Engineer: A lone proline stands among the helical residues of this site on the Rut operon repressor, our target. The binder is a nanobody, with both chains numbered sequentially.

Target: MADDRRPRSNSRNRILDAAAEIVAEIGAGKMTLEAVAERAGLSKGGLLYNFPSKDALLQAMVERMVEDGVAQRNALRPTLTDRPNLEARCIIASDLASCGSHSKDVASGLLAAMSENPRLLDPVREVVAEEWAMLQASDCPDVSNIAWLAVQGLLTLDMFAISPLETEDRNRVIAALHTLLDHRTLPLAPGR

Starting nanobody: QVQLQESGGGLVEAGGSLRLSCLGSGLISRILAYGWFRQAPGKEREFVASITRSSGITNYADSVKGRFTISRDNAKNTVYLQMSSLKPEDTAVYYCAGATRDPVDVWGQGTQVTVSS

Here is the predicted structure of the unmutated complex.
């Protein structure tokens, strides 16, 4: 009889994809391991082998979101190498690419879980610290810090669904941030 | 050590299609995202498309959106670029690239795509 014990190299990602769909639809608080297993096409035991608890699954979801952000940031780097404040441009490009995507819906669905389990934020704290260090190594840290904080503001307003910006307003802000990033020193207010 | 090798380039008439492949070998687990870039004679290299290895999140240059599709098959360590509705402006050497955590990116040798009018 043929053994049905094939490599399970993609089971983890199938489970994470299923969990991301459920979290985007109904939020992490209402997610159950049973629902995730059903969505992923696995038995409950198959899911538990990979993720022994809901907290372990949520932790892995946050870790993958962080990894994807780093991957996107690094994938864009070759097109930005001759631009001022490269580090900020890469970080911002990756952050903005996720705003209009399913990734934003997943992040919004995790908010309550992150508040109740602060350890879920540990991978986020690590990457934010790394990105902060990158900003300090840029051509102009003051400009980079301002642009980065502005984008974090845009993302936060969107995440809480409290943004008053229409598409045109948002595009004007982003365009202004790119113009600011062209400066290798903080722009001075000229006497004219 | 990671190595990338492109294939599938060639000559095609405008409006036609081509599918590029990029085979990865070596320490491919270190790649976080794949990308396609292109360089026409006398022009700077430009971004075409990227895909994250884990989640399959894609990005496209505006000039190719709706015409090109990037995909990957992690079991075969292969990345694809399906190009449709090709234009003479798409003529270039196409490069497969891999983004890692290291500061040095991994590049293939390139494959020529020529779109005749």
């Amino acid at each position: 009889m043929a053994d049905d014990r094939r490599p399970r190299s993609n089971s983890r990602n199938r489970i994470l994809d299923a969990a991301a769909e459920i979290v985007a639809e109904i939020g992490a608080g209402k997610m159950t391991l049973e629902a995730v297993a059903e969505r992923a096409g696995l038995s409950k035991g198959g899911l538990l082998y990979n993720f022994p608890s809901k907290d372990a699954l949520l932790q892995a979801m946050v870790e993958r979101m962080v990894e994807d952000g780093v991957a996107q940031r690094n994938a864009l780097r070759p097109t930005l190498t001759d631009r001022p404040n490269l580090e900020a441009r890469c970080i911002i490009a990756s952050d903005l690419a996720s705003c209009g995507s399913h990734s934003k819906d997943v992040a919004s669905g995790l908010l309550a879980a992150m508040s109740e389990n602060p350890r879920l934020l540990d991978p986020v704290r690590e990457v934010v610290a790394e990105e902060w260090a990158m900003l300090q190594a840029s051509d102009c840290p003051d400009v980079s810090n301002i642009a980065w904080l502005a984008v974090q503001g845009l993302l936060t307003l969107d995440m809480f669904a409290i943004s008053p910006l229409e598409t045109e307003d948002r595009n004007r802000v982003i365009a202004a941030l790119h113009t600011l990033l062209d400066h290798r020193t903080l722009p001075l207010a000229p006497g004219r | 050590q990671v190595q990338l090798q492109e294939s599938g380039g060639g000559l095609v008439e405008a409006g036609g299609s081509l599918r590029l492949s990029c085979l990865g070998s070596g320490l491919i687990s270190r790649i976080l995202a794949y990308g396609w870039f292109r360089q026409a004679p006398g022009k700077e290299r430009e971004f075409v498309a990227s895909i994250t290895r884990s989640s399959g999140i894609t990005n496209y240059a505006d000039s190719v959106k709706g015409r090109f599709t990037i995909s990957r098959d992690n079991a075969k360590n292969t990345v694809y670029l399906q190009m449709s509705s090709l234009k003479p402006e798409d003529t270039a050497v196409y490069y497969c690239a891999g983004a890692t955590r290291d500061p040095v990116d991994v590049w293939g040798q390139g494959t020529q795509v020529t779109v005749s009018s």

How should I read the comparisons?

Analyst: Every structure and outcome is a model prediction, so experiments might show something different. Each step mutates the reference, meaning the best design so far. Initially that is the starting nanobody, which cannot be placed reliably on the target.

Engineer: What does A33→I do in CDR1?

Analyst: A33 has no dependable contacts, and the mutant ranks lower. With the larger, branched side chain, the placement remains uncertain.

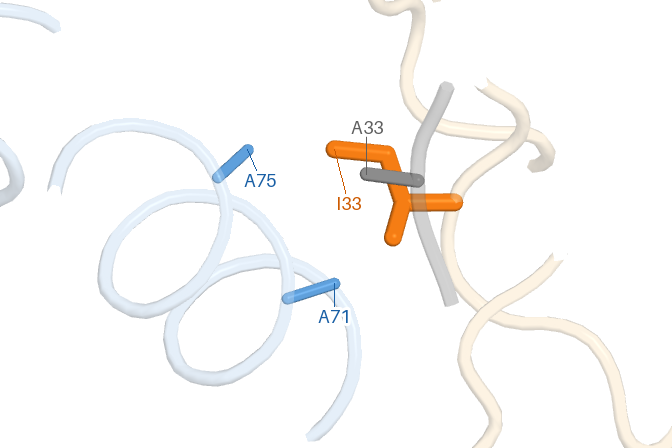
A33→I near the target's A71 and A75, with the old side chain gray, the new one orange and target residues blue. In every panel, a dashed line is a polar contact in that particular model; the text follows the consensus of the predictions, so the two can differ.

Engineer: And R101→Y, in CDR3?

Analyst: The arginine has no established partner yet. The predicted effect is negative, and trading its charge for an aromatic ring produces no trustworthy pose.

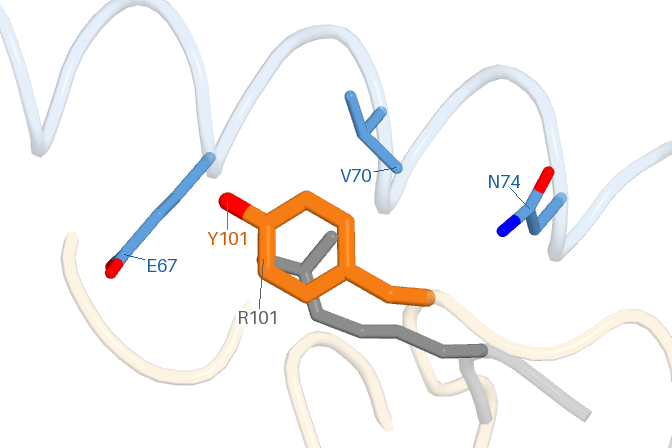
R101→Y beside the target's E67, V70 and N74.

Engineer: Suppose that side chain is trimmed, with R101→A?

Analyst: From the same unplaced arginine, computed binding goes down. The complex stays unresolved, so no contact explains the drop.

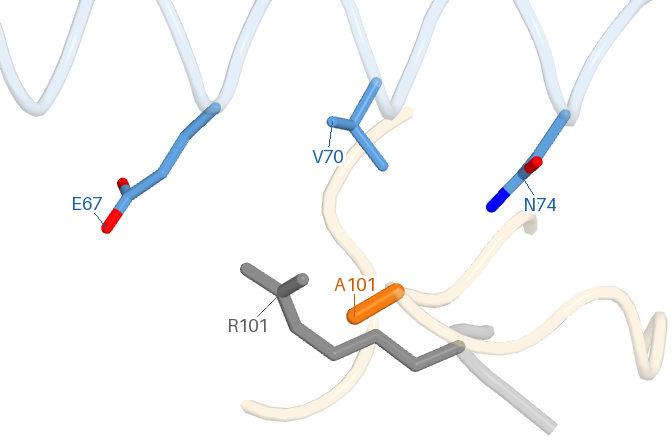
R101→A, shown with target residues E67, V70 and N74.

Engineer: Next door, what about T100→I?

Analyst: What T100 touches is unknown here. The mutation is predicted to weaken binding, and replacing the hydroxyl with hydrocarbon leaves the pose in doubt.

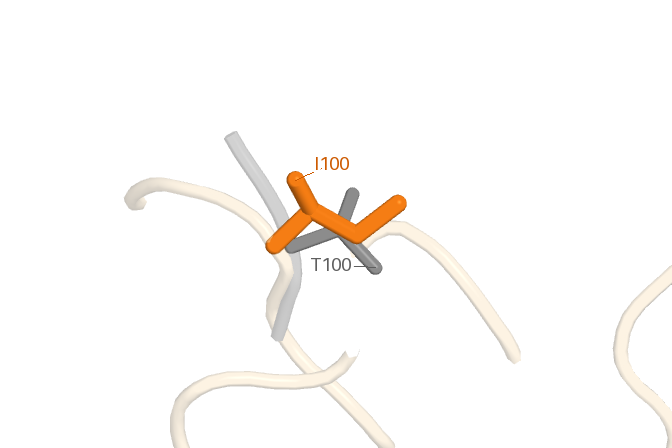
T100→I, with the old binder laid onto the new pose and no target residue close enough to draw.

Engineer: How does L32→Y fare in CDR1?

Analyst: No contact can be assigned to the leucine, and the tyrosine version ranks lower. It too lacks a reliable position on the target.

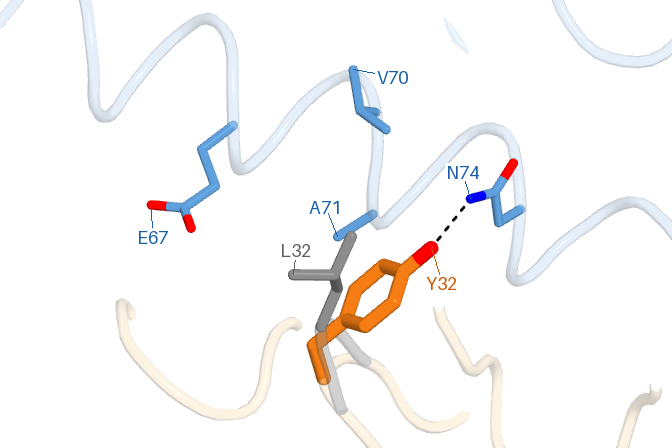
L32→Y near the target's E67, V70, A71 and N74.

Engineer: What happens with N59→G in CDR2?

Analyst: N59's partners are likewise unsettled. Computed binding goes down. Glycine removes the amide and frees the backbone, but no clear pose emerges.

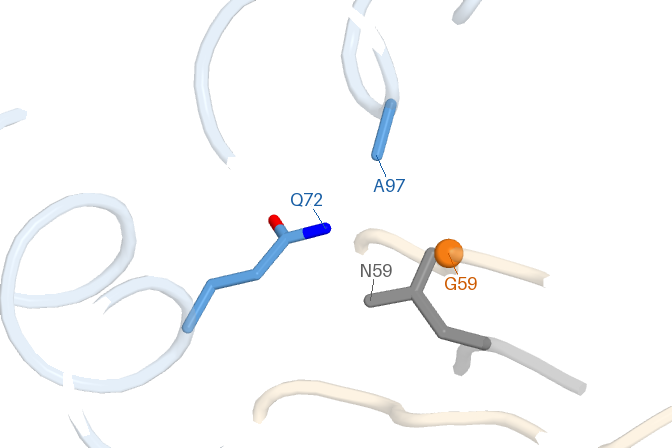
N59→G with the target's Q72 and A97.

Engineer: And L32→F, a ring without the hydroxyl?

Analyst: Against that same leucine, with no known partners, the predicted effect is negative. Neither aromatic residue settles the nanobody in place.

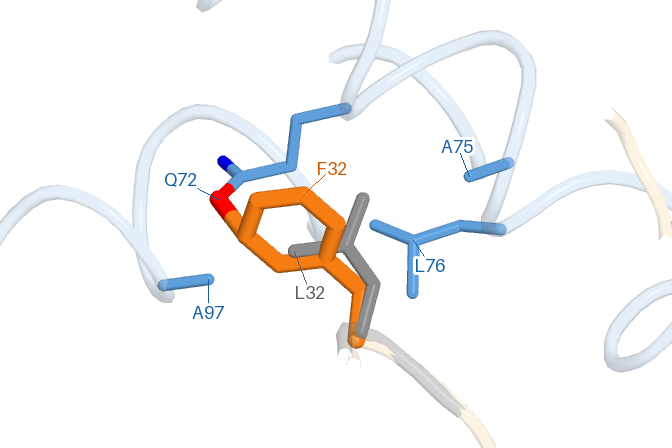
L32→F, with the old binder laid onto the new pose, near the target's Q72, A75, L76 and A97.

Engineer: What does R101→L give?

Analyst: R101 is still unplaced, and leucine ranks lower, again without a dependable pose. All the replacements tried here remove the positive charge, which suggests it matters. The starting design remains the reference.

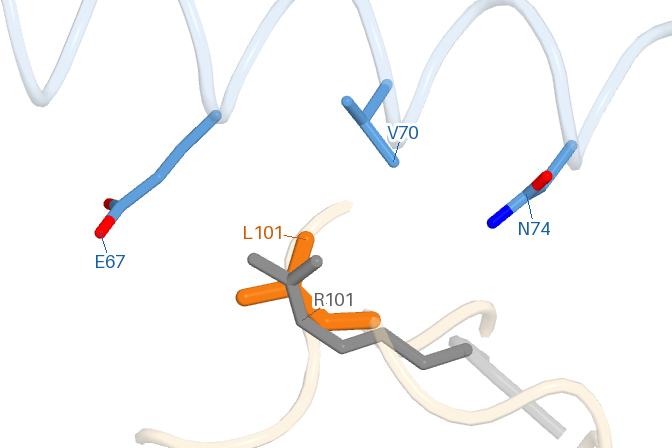
R101→L alongside target residues E67, V70 and N74.

Engineer: What about S54→G in CDR2?

Analyst: The serine has no assignable contacts. The modelled interface improves, and this becomes the reference. There is now a credible pose, with G54 just grazing the target's N13, R64, E67 and D68. Such light contact explains little, but glycine may let the loop turn tightly against the target.

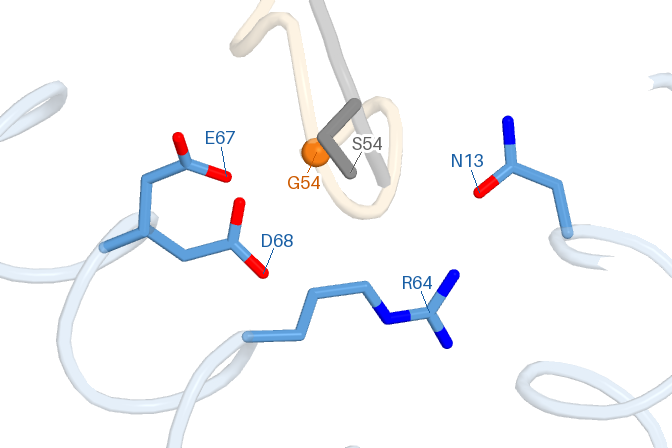
S54→G facing the target's N13, R64, E67 and D68.

Engineer: And G54→R, on that design?

Analyst: It replaces the glycine that skims those target residues, and computed binding goes down sharply. The reliable pose disappears. Although acidic residues are nearby, both serine and arginine trail glycine, so room or backbone freedom probably matters more than charge. G54 stays.

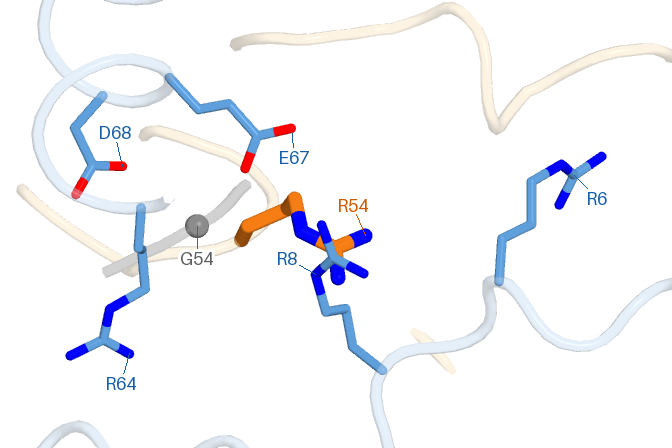
G54→R, laid onto the earlier design's pose, near the target's R6, R8, R64, E67 and D68.

Engineer: Moving to CDR3, how does D105→T do?

Analyst: D105 rests against the target's proline, P78. The mutant ranks far higher and is the new reference. T105 touches the same proline, so the gain likely comes from chemistry: a nonpolar ring offers nothing to an aspartate's charge, whereas threonine is neutral and carries a methyl group.

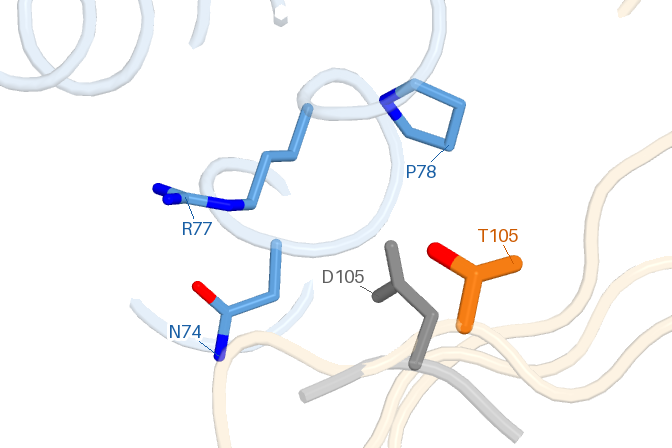
D105→T by the target's N74, R77 and P78.

Engineer: What does L32→F do in this background?

Analyst: L32 now lies against the target's E67 and A71. The mutation is predicted to weaken binding greatly, and the pose becomes uncertain again. A rigid ring may not fit where leucine sits against the helix, consistent with both earlier aromatic results.

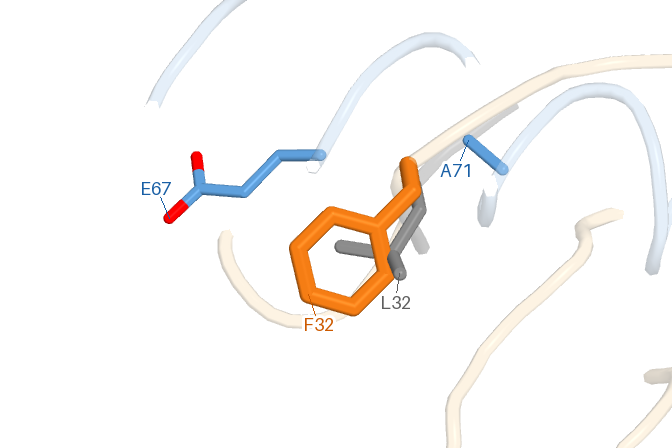
L32→F next to the target's E67 and A71.

Engineer: And S55→V in CDR2?

Analyst: S55 hydrogen-bonds to the target's R64 and D68, and also makes a backbone hydrogen bond to D68. The modelled interface deteriorates badly. Valine keeps the backbone bond and touches both residues, but the side-chain bonds vanish, and the binder's I57 loses contact with D68. These charged groups apparently need a polar partner.

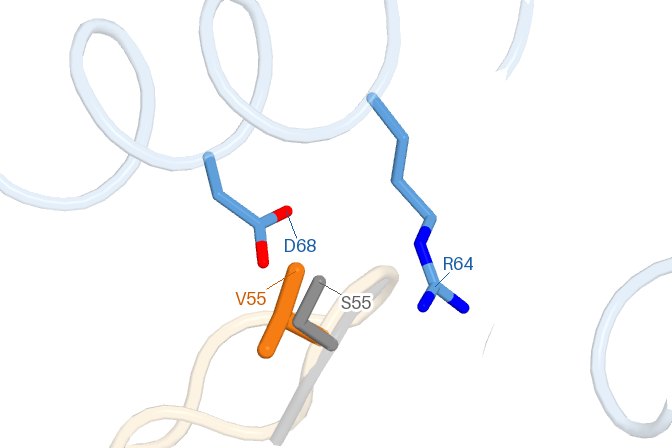
S55→V with target residues R64 and D68.

Engineer: What comes of T105→V?

Analyst: T105 leans on the target's P78, and the predicted effect is strongly negative. Valine still meets the proline, but the binder's R101 loses its backbone hydrogen bond to the target's N74, and the binder's P103 leaves the target's R77. The two side chains are nearly the same shape, so the hydroxyl may help organize CDR3. Threonine beats both a charged and a purely nonpolar residue, and it stays.

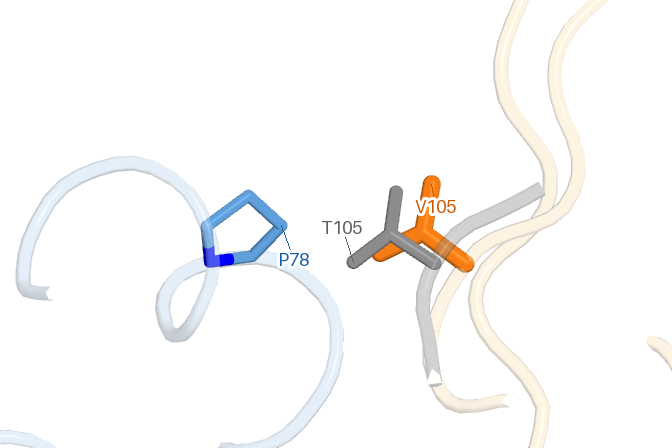
T105→V against the target's P78.

Engineer: How about D102→G in the same loop?

Analyst: D102 only brushes the target's N74. Computed binding goes up, and the mutation joins the reference. G102 makes a backbone hydrogen bond to N74, while in CDR2 the binder's R53 gains a salt bridge with the target's E67. Glycine probably lets the backbone turn toward the helix, and a small shift in the pose could explain the more distant gain.

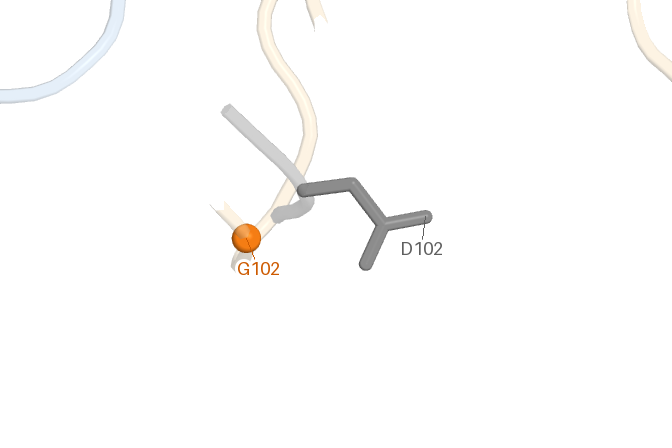
D102→G, with no target residue near enough to be drawn.

Engineer: What does S50→Y do in CDR2?

Analyst: S50 hardly reaches the target's A75. The mutation is predicted to strengthen binding and is carried forward. Y50 hydrogen-bonds to the target's Q72 and lies across Q72, A75 and L76, and the binder's framework residue F47 gains contact with the target's T79. The ring seems to fill space that serine leaves empty, while still offering a hydroxyl.

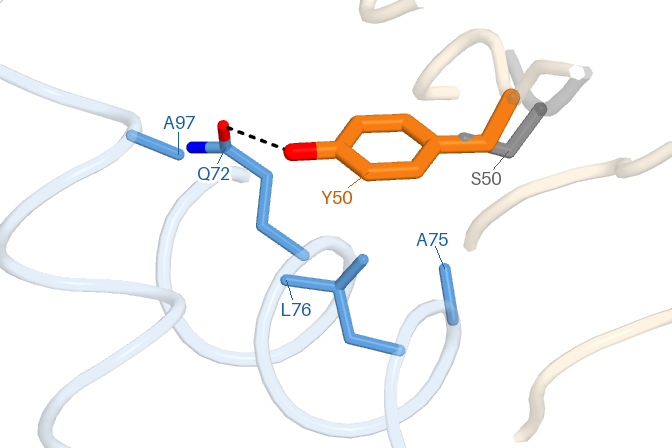
S50→Y among the target's Q72, A75, L76 and A97.

Engineer: And A99→Y in CDR3?

Analyst: A99 sits against the target's N74 and A75. This mutant ranks lower, so alanine stays. Y99 keeps those contacts and reaches the target's P78, but the binder's T105 and W107 both lose that proline, and its F47 loses the target's L76. The ring likely crowds a spot that is already filled, displacing its neighbors.

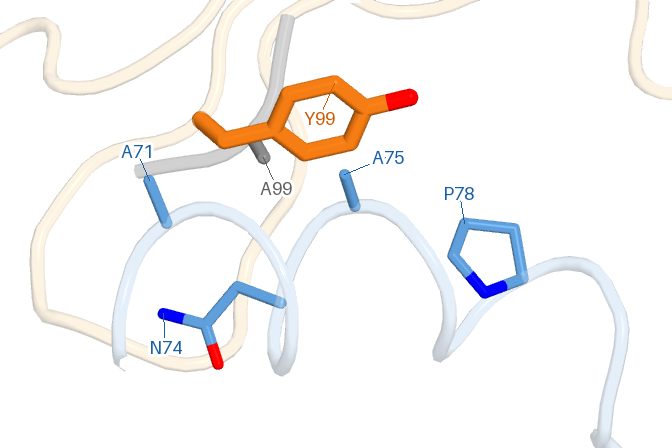
A99→Y with the target's A71, N74, A75 and P78.

Engineer: Which design is best overall?

Analyst: The one combining S54→G, D105→T, D102→G and S50→Y. It ranks far higher than the start, and its interface is predicted with confidence.

Final nanobody: QVQLQESGGGLVEAGGSLRLSCLGSGLISRILAYGWFRQAPGKEREFVAYITRGSGITNYADSVKGRFTISRDNAKNTVYLQMSSLKPEDTAVYYCAGATRGPVTVWGQGTQVTVSS

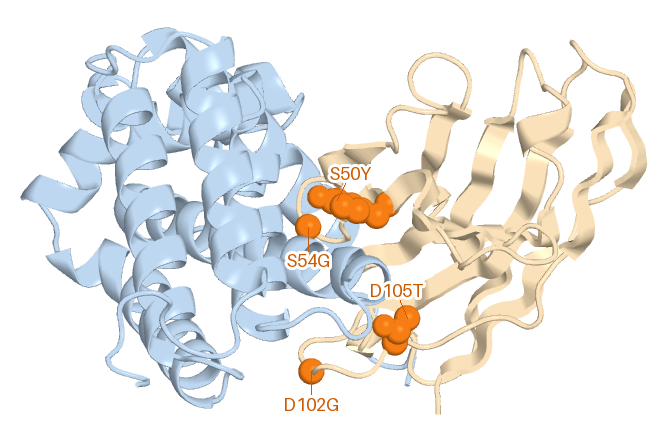
The whole final complex, with the target pale blue, the binder pale orange and side chains that differ from the start as orange spheres.

Engineer: So what does this target want from a binder?

Analyst: The predictions favor a close fit along the helical stretch from the target's R64 to T79. Its charged end suits polar partners: the binder's S55 for R64 and D68, T52 for D68, and R53 for E67, with glycine at binder position 54.

In the middle, the binder's L32 and A33 cover the target's A71, while its Y50 supplies a ring and a hydroxyl for the target's Q72, A75 and L76. CDR3 does best with a small residue at 99 and glycine at 102, and its residues 100 to 102 make backbone hydrogen bonds to the target's N74. The binder's R101 also forms a salt bridge with the target's E130, and its P103 meets the target's R77.

Around the target's P78 and T79, the binder's framework aromatics F37, F47 and W107 provide nonpolar cover, and position 105 favors the small, neutral, polar threonine. The predictions argue against aromatic rings at binder positions 32 and 99, a side chain at 54, aspartate at 102 or 105, and losing either the arginine at 101 or the hydroxyls at 55 and 105.